# Side-chain substitutions in a minibinder for an Oleiphilus quinone oxidoreductase

The target is an FMN-dependent NADH:quinone oxidoreductase from an unclassified Oleiphilus.

Target sequence: MSLNILSLSASVQGDQSTSRMLANELITKLTEKAGAAKVSERDVSNNDIALVTGAHVGAFYTPAEERSDEQNALLEQSDALLAELKEANTLVVATPMYNFGIPASLKAWVDMICRVGETFRYTENGPEGLLNIDTMYLVVATGGAPVGSAVDFVVPYMKQVASFIGIEHVEVIAADRMNVDADASLKKAREELSEIVQKA

The starting design is a 75-residue minibinder: MDERVKELRRVVEGLYRFYRGEKKSGASKSMLEEFKDPIEYHRGELRAILRKNPDNEEVKKLLKFLDEFYEEIES

In silico complex, binder last:
Amino acid sequence: MSLNILSLSASVQGDQSTSRMLANELITKLTEKAGAAKVSERDVSNNDIALVTGAHVGAFYTPAEERSDEQNALLEQSDALLAELKEANTLVVATPMYNFGIPASLKAWVDMICRVGETFRYTENGPEGLLNIDTMYLVVATGGAPVGSAVDFVVPYMKQVASFIGIEHVEVIAADRMNVDADASLKKAREELSEIVQKA
Amino acid sequence: MDERVKELRRVVEGLYRFYRGEKKSGASKSMLEEFKDPIEYHRGELRAILRKNPDNEEVKKLLKFLDEFYEEIES
Repeated sequence: MSLNILSLSASVQGDQSTSRMLANELITKLTEKAGAAKVSERDVSNNDIALVTGAHVGAFYTPAEERSDEQNALLEQSDALLAELKEANTLVVATPMYNFGIPASLKAWVDMICRVGETFRYTENGPEGLLNIDTMYLVVATGGAPVGSAVDFVVPYMKQVASFIGIEHVEVIAADRMNVDADASLKKAREELSEIVQKA
Repeated sequence: MDERVKELRRVVEGLYRFYRGEKKSGASKSMLEEFKDPIEYHRGELRAILRKNPDNEEVKKLLKFLDEFYEEIES
């Protein structure tokens, strides 16, 4: 089975980003283990993804055959992001923690891909995810806040998003508290990365 | 008869149960109005079926159910 990775990155620090560096290490090792991979990249930090408006929500909840030309045009960006996501069987998300949560640019992406009839559907028991992604790898870097602590609103939020769109397996690689002891944080993150790749 | 219509009936009845549960629990008017979006979506799905088979009585009943649901939210 071929490995089709969507690599999503959100750090505003470009090639100085710890989360981006670790995600690239992860992708390399996953690719080596699988023998080959198709890797598609999406960097949300440039803020090219529009913020969802009331018009977007109206278009999302209008069935595709009933959408106006204006609604179809409005959804072009969301449709492109969905196409990338639907081609993947593996999602790697590299994100810093900004103000206890995900960056606004990553939230803009989340809002554009949570589409009724595309990434989730309603069932008699509530919403059910539609994606065929096996695993999300969530690579998080923080300055001071420990991942998994009461002030971490990144990992629980991203796990909820994953579940909502049909991704049941989330693996977390945390380079947290980089401002406290960067060497220890990176050592821990790389140990987690190695264990996760071994289990993959 | 039609498996898609039977599935949609279960979905819209489930949505109404969730709405009634939230209302009984004291959810705000603005929270309850969030149910309007999925109602409009499912009305669209049912209209698409009705365009292909205009005599489908179960679809007509489900559309009426959703109209009444929508009006209840607004009341």

The site spans two stretches of the target, each mixing aromatic and charged side chains. One includes Y61, P63 and E66, and the other V116, R121, Y122, T123 and E124. Helix 1 of the binder lies along the second stretch, while helix 2 reaches both.

All structures and outcomes here are computed, and none comes from a measurement. Each mutant is compared with the working design, meaning the best one so far.

## E7D+R10F

Both substitutions are on binder helix 1, where E7 forms a salt bridge with target R121, and R10 lies against target E124 and pairs with its charge. With E7D+R10F applied, predicted binding is greatly reduced. The mutant cannot be placed reliably on the target. Aspartate has less reach than glutamate and phenylalanine has no charge, so both salt bridges may suffer, though their shares of the loss cannot be separated.

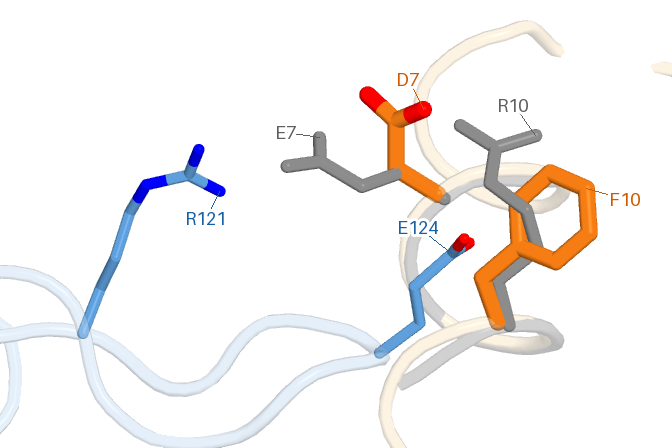
E7D+R10F laid onto the earlier design's pose, with old side chains in gray, new ones in orange, and target R121 and E124 in blue. The close-ups each come from a single predicted structure, whose polar contacts are dashed; some don't hold up in repeat predictions, and the text doesn't count them.

## V11L

Binder V11, on helix 1, rests against target Y122 and T123. If the binder carries V11L, it is expected to bind far less strongly. No dependable binding arrangement emerges. Leucine is also hydrophobic but is longer and branches farther from the backbone, which suggests a close fit with little spare room.

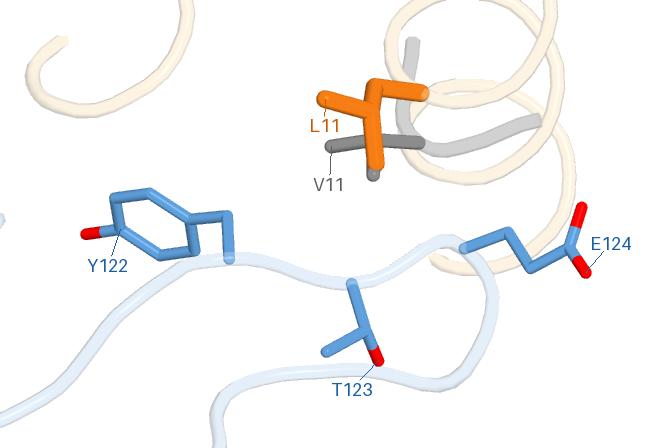
V11L with target Y122, T123 and E124.

## E45D+R51K

On binder helix 2, E45 grazes target P63 and R51 forms a salt bridge with target E66. I'd call E45D+R51K a loser for predicted binding. The mutant's position on the target is uncertain. Both charges are preserved, so side-chain reach or aspartate's weaker preference for helices may be responsible.

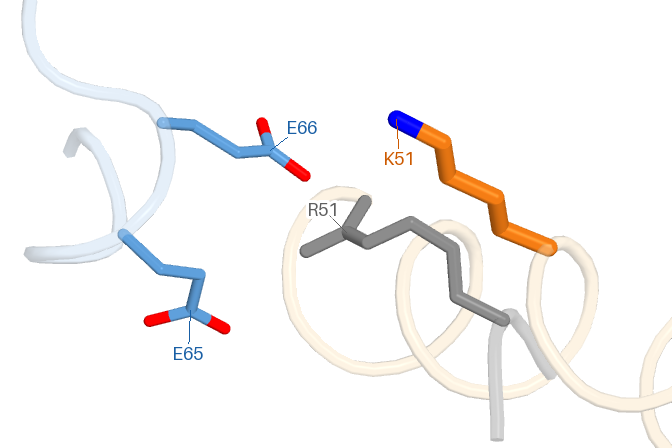
R51K with target E65 and E66.

## E40W+G44F

These helix 2 positions sit at the edge of the interface: binder E40 brushes target Y61, and G44 just reaches target P63 and E66. The mutant's affinity is estimated to be close to that of the working design, and the pair is not kept.

W40 now lies against target Y61, and F44 against target T62, P63 and E66, but binder R47 loses its salt bridge with E66. That loss may cancel the benefit of the added packing.

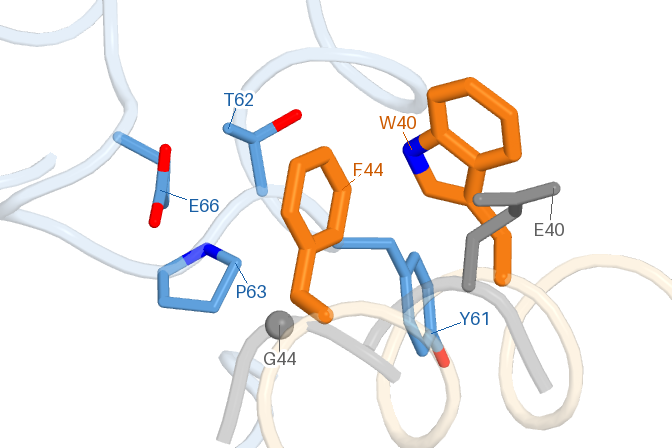
E40W+G44F with target Y61, T62, P63 and E66.

## R10F

This mutant changes only binder R10, the salt-bridge partner of target E124. With R10F applied, modelled binding falls sharply. No trustworthy placement is found, plausibly because an aromatic ring cannot replace a positive charge beside a carboxylate. R10F is thus enough to account for the result of E7D+R10F, leaving the effect of E7D unknown.

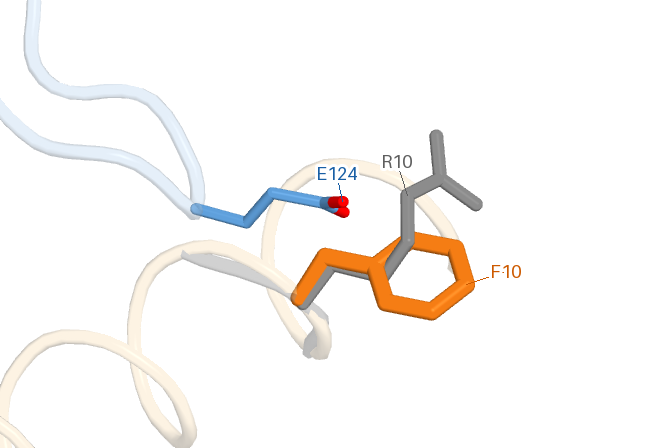
R10F laid onto the earlier design's pose, beside target E124.

## Y41E

Binder Y41, on helix 2, nestles against target Y61 and V116. Given Y41E, the binder is predicted to bind much less strongly. The model does not settle on a complex. Glutamate probably fits poorly because it removes a broad ring and puts a charge against largely nonpolar surface.

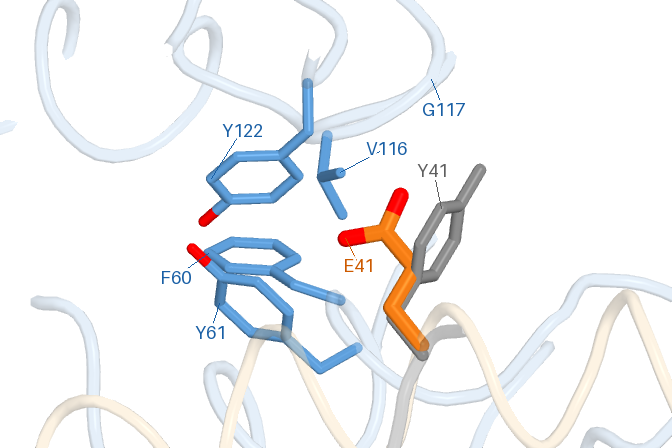
Y41E laid onto the earlier design's pose, among target F60, Y61, V116, G117 and Y122.

## Y41R

Here a long, positive side chain replaces the same binder tyrosine beside target Y61 and V116. I'd call Y41R a heavy loser for predicted binding. Its contacts cannot be assigned with confidence. Since both charges fare badly, the likely problem is the loss of aromatic packing, whatever the sign of the replacement.

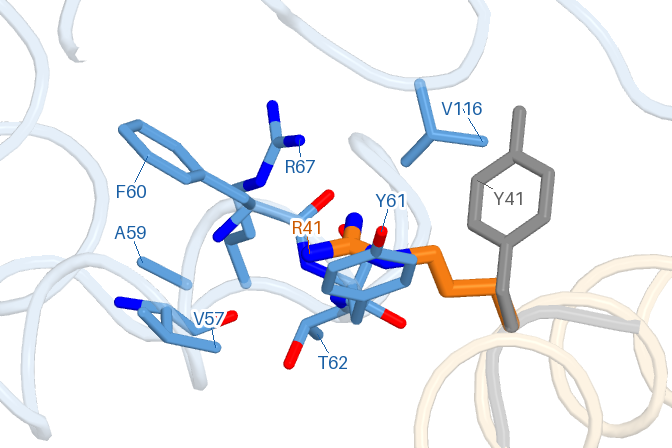
Y41R laid onto the earlier design's pose, with target V57, A59, F60, Y61, T62, R67 and V116.

## R10V

A small, branched side chain takes the place of binder R10, which pairs with target E124. The R10V mutant's affinity is estimated to be far below that of the working design. Its binding geometry is unresolved. Valine and phenylalanine differ greatly in size yet both do poorly, pointing to arginine's charge and reach as the missing features.

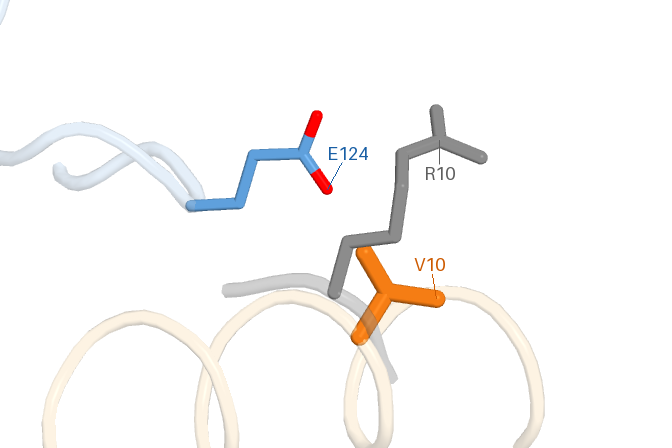
R10V with target E124.

## E40I+E45D

Binder E40 and E45 make only glancing contact from helix 2, with target Y61 and P63 respectively. With E40I+E45D applied, binding is expected to weaken. The mutant has no reliable placement, and such light contacts do not explain the decline. E45D also appears in E45D+R51K, making it a suspect, but it is not tested alone.

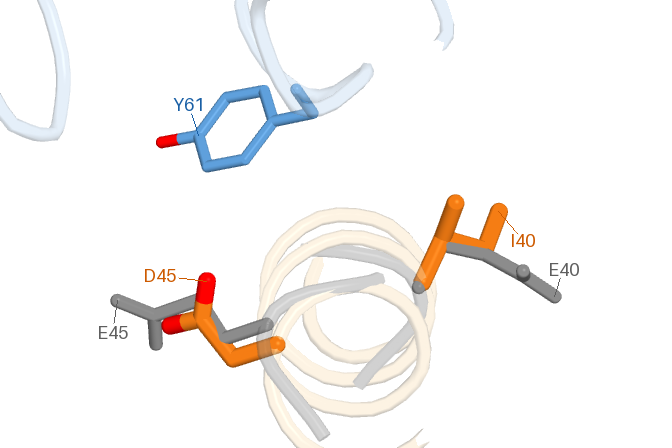
E40I+E45D with target Y61.

## P38F

Binder P38, on helix 2, sits against target Y122. If the binder takes P38F, it is predicted to bind far more weakly. No convincing complex results. Phenylalanine may be too large for the space that proline's compact ring fills, and removing proline could also alter the local backbone.

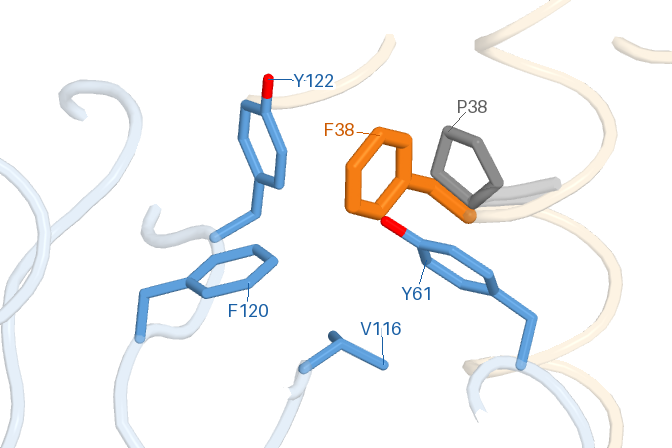
P38F with target Y61, V116, F120 and Y122.

## D37N

Binder D37, also on helix 2, leans on target Y61. I'd call D37N a winner for predicted binding, and this mutant becomes the working design. N37 meets the same tyrosine, so the contacts alone do not explain the gain. A neutral amide of similar size may be easier than a carboxylate to shield from water beside an aromatic ring.

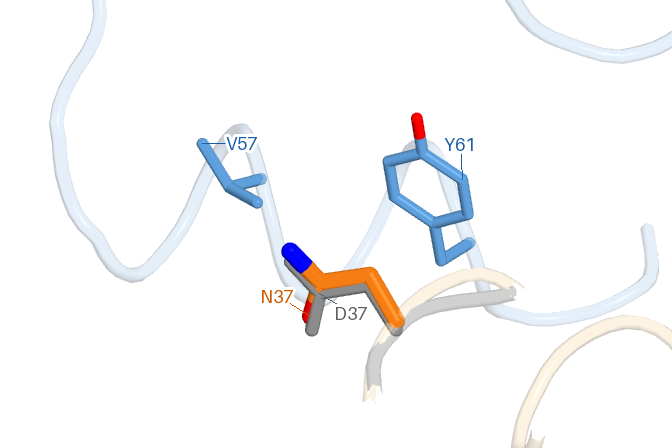
D37N with target V57 and Y61.

## V11F+R47Y

Binder V11 touches target Y122 and T123 from helix 1, while R47 on helix 2 forms a salt bridge with target E66. This mutant's estimated affinity is much lower than the working design's, so neither substitution is kept. Where it would sit is unclear. Crowding at position 11 would agree with V11L, although R47Y may also contribute.

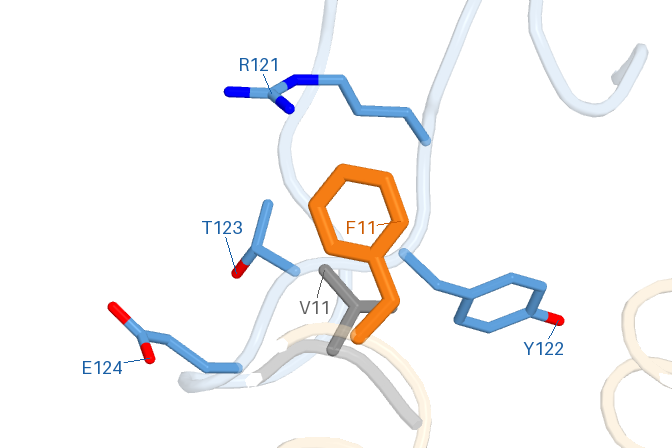
V11F with target R121, Y122, T123 and E124.

## F18W+E40N

Binder F18, on helix 1, touches target N125 and G126 in the starting design but has no consistent partner in the working design. Binder E40 only skims target Y61. With F18W+E40N applied, predicted binding is greatly enhanced, and both join D37N in the working design.

W18 lies against target Y122 and P127, and binder L15 now meets Y122 as well. N40 still makes minimal contact with Y61. The larger ring plausibly extends the nonpolar packing around Y122, but removing the charge at position 40 may help too, so the credit belongs to the pair.

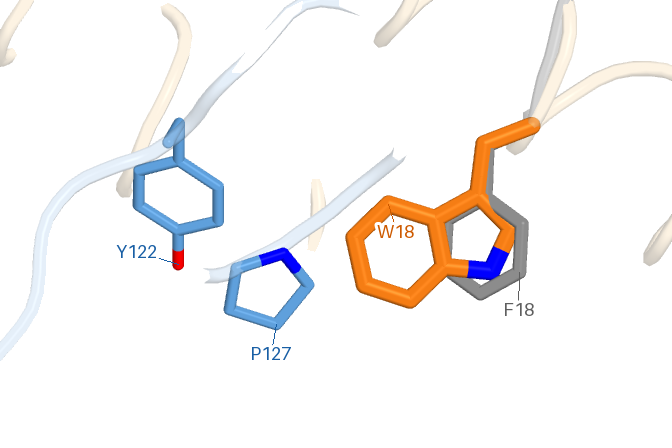
F18W with target Y122 and P127.

## Y41Q

In the working design, binder Y41 contacts target Y61, T62, P63 and V116, and its backbone forms a hydrogen bond with that of Y61. Carrying Y41Q, the binder is expected to bind much less strongly, so tyrosine stays. The mutant finds no well-defined position. Glutamine is neutral yet suffers like glutamate and arginine, strengthening the inference that the ring is what matters.

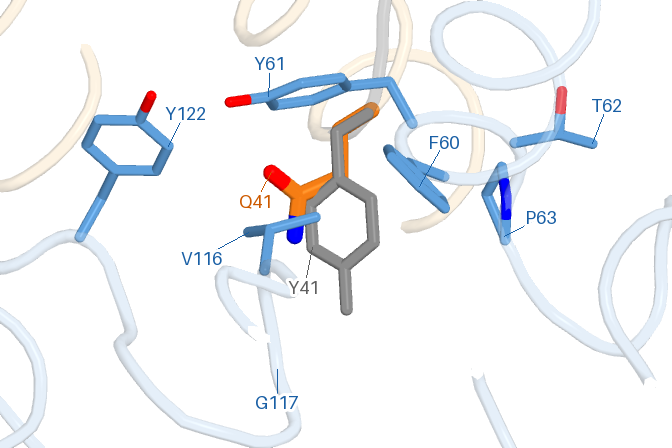
Y41Q with target F60, Y61, T62, P63, V116, G117 and Y122.

## R17K+A48E

Binder R17, on helix 1, now forms a salt bridge with target E124, and A48, on helix 2, rests on target E65. I'd call R17K+A48E a loser for modelled binding, and it is set aside.

K17 holds no lasting contact with the target, and E48 scarcely reaches E65. The lost salt bridge and repulsion between neighboring glutamates are both reasonable explanations.

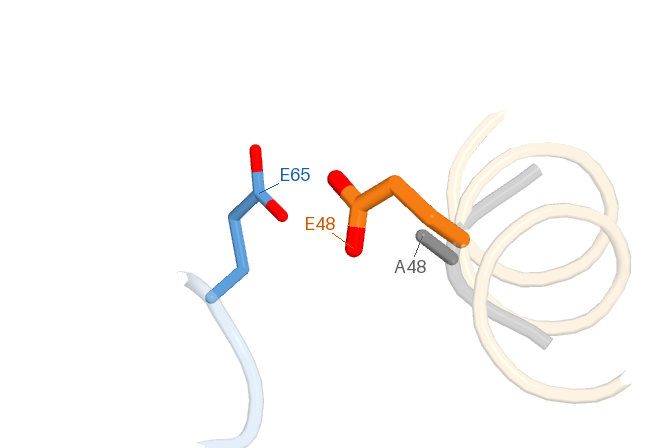
A48E with target E65.

## R47Y+A48I

On helix 2, binder R47 pairs with the charge of target E66, and A48 touches target E65. The mutant's affinity is estimated to be higher than that of the working design, and both substitutions are kept.

Y47 has no regular target partner, whereas I48 spreads across target P63, E65 and E66. Isoleucine may cover the proline ring and the glutamates' nonpolar stems well enough to outweigh the lost salt bridge, though neither substitution is tested alone.

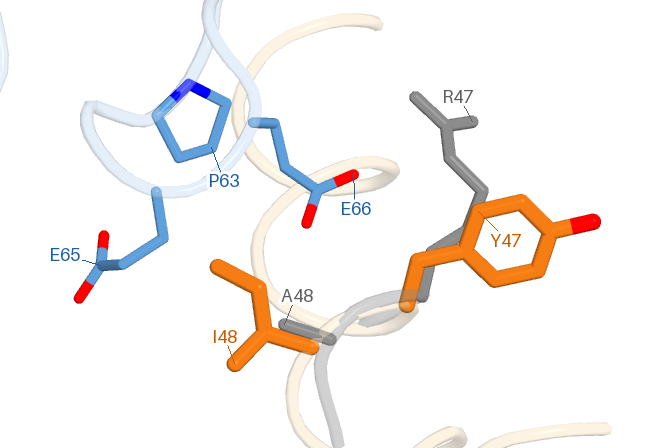
R47Y+A48I with target P63, E65 and E66.

## F18W+D37N+E40N+R47Y+A48I

The best design overall carries these five substitutions. Its predicted binding is far better than the starting design's, and its interface is modelled with confidence.

Final sequence: MDERVKELRRVVEGLYRWYRGEKKSGASKSMLEEFKNPINYHRGELYIILRKNPDNEEVKKLLKFLDEFYEEIES

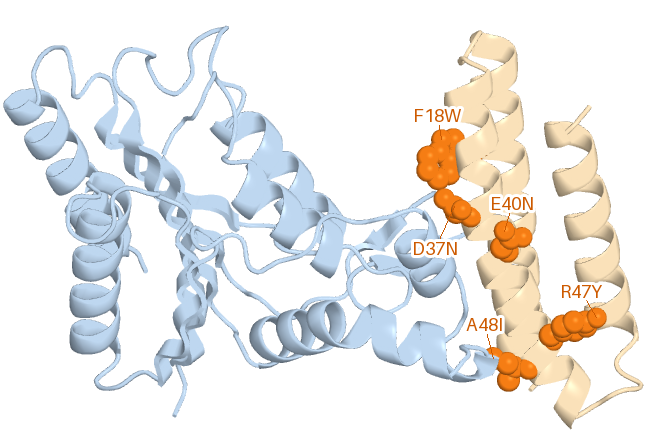
The whole final complex, with the target in pale blue, the binder in pale orange, and side chains that differ from the start as orange spheres.

## What this target wants from a binder

The predictions favor close packing around target Y61 and Y122. Binder Y41 is central, contacting target Y61 through P63 and V116, and charged or amide replacements all do badly. Around target Y122, the favored binder residues are compact V11 and P38, alongside the untested H42. Enlarging position 11 or 38 is strongly disfavored. There does appear to be room for tryptophan at binder position 18 and isoleucine at 48, although each is supported only as part of a pair.

Near target Y61, the predictions prefer neutral asparagine to aspartate at binder position 37 and accommodate asparagine at 40. Around the packed core, they favor complementary charges: binder R10 and R17 toward target E124, E7 toward target R121, and R51 toward target E66. The evidence is firmest for R10, where both hydrophobic replacements are costly, while the salt bridge from binder R47 appears dispensable alongside A48I.

More tentatively, the predictions argue against shortening binder E45 or placing an acid at position 48 opposite target E65. Aromatic bulk at binder positions 40 and 44 together adds contacts but brings no predicted gain in binding.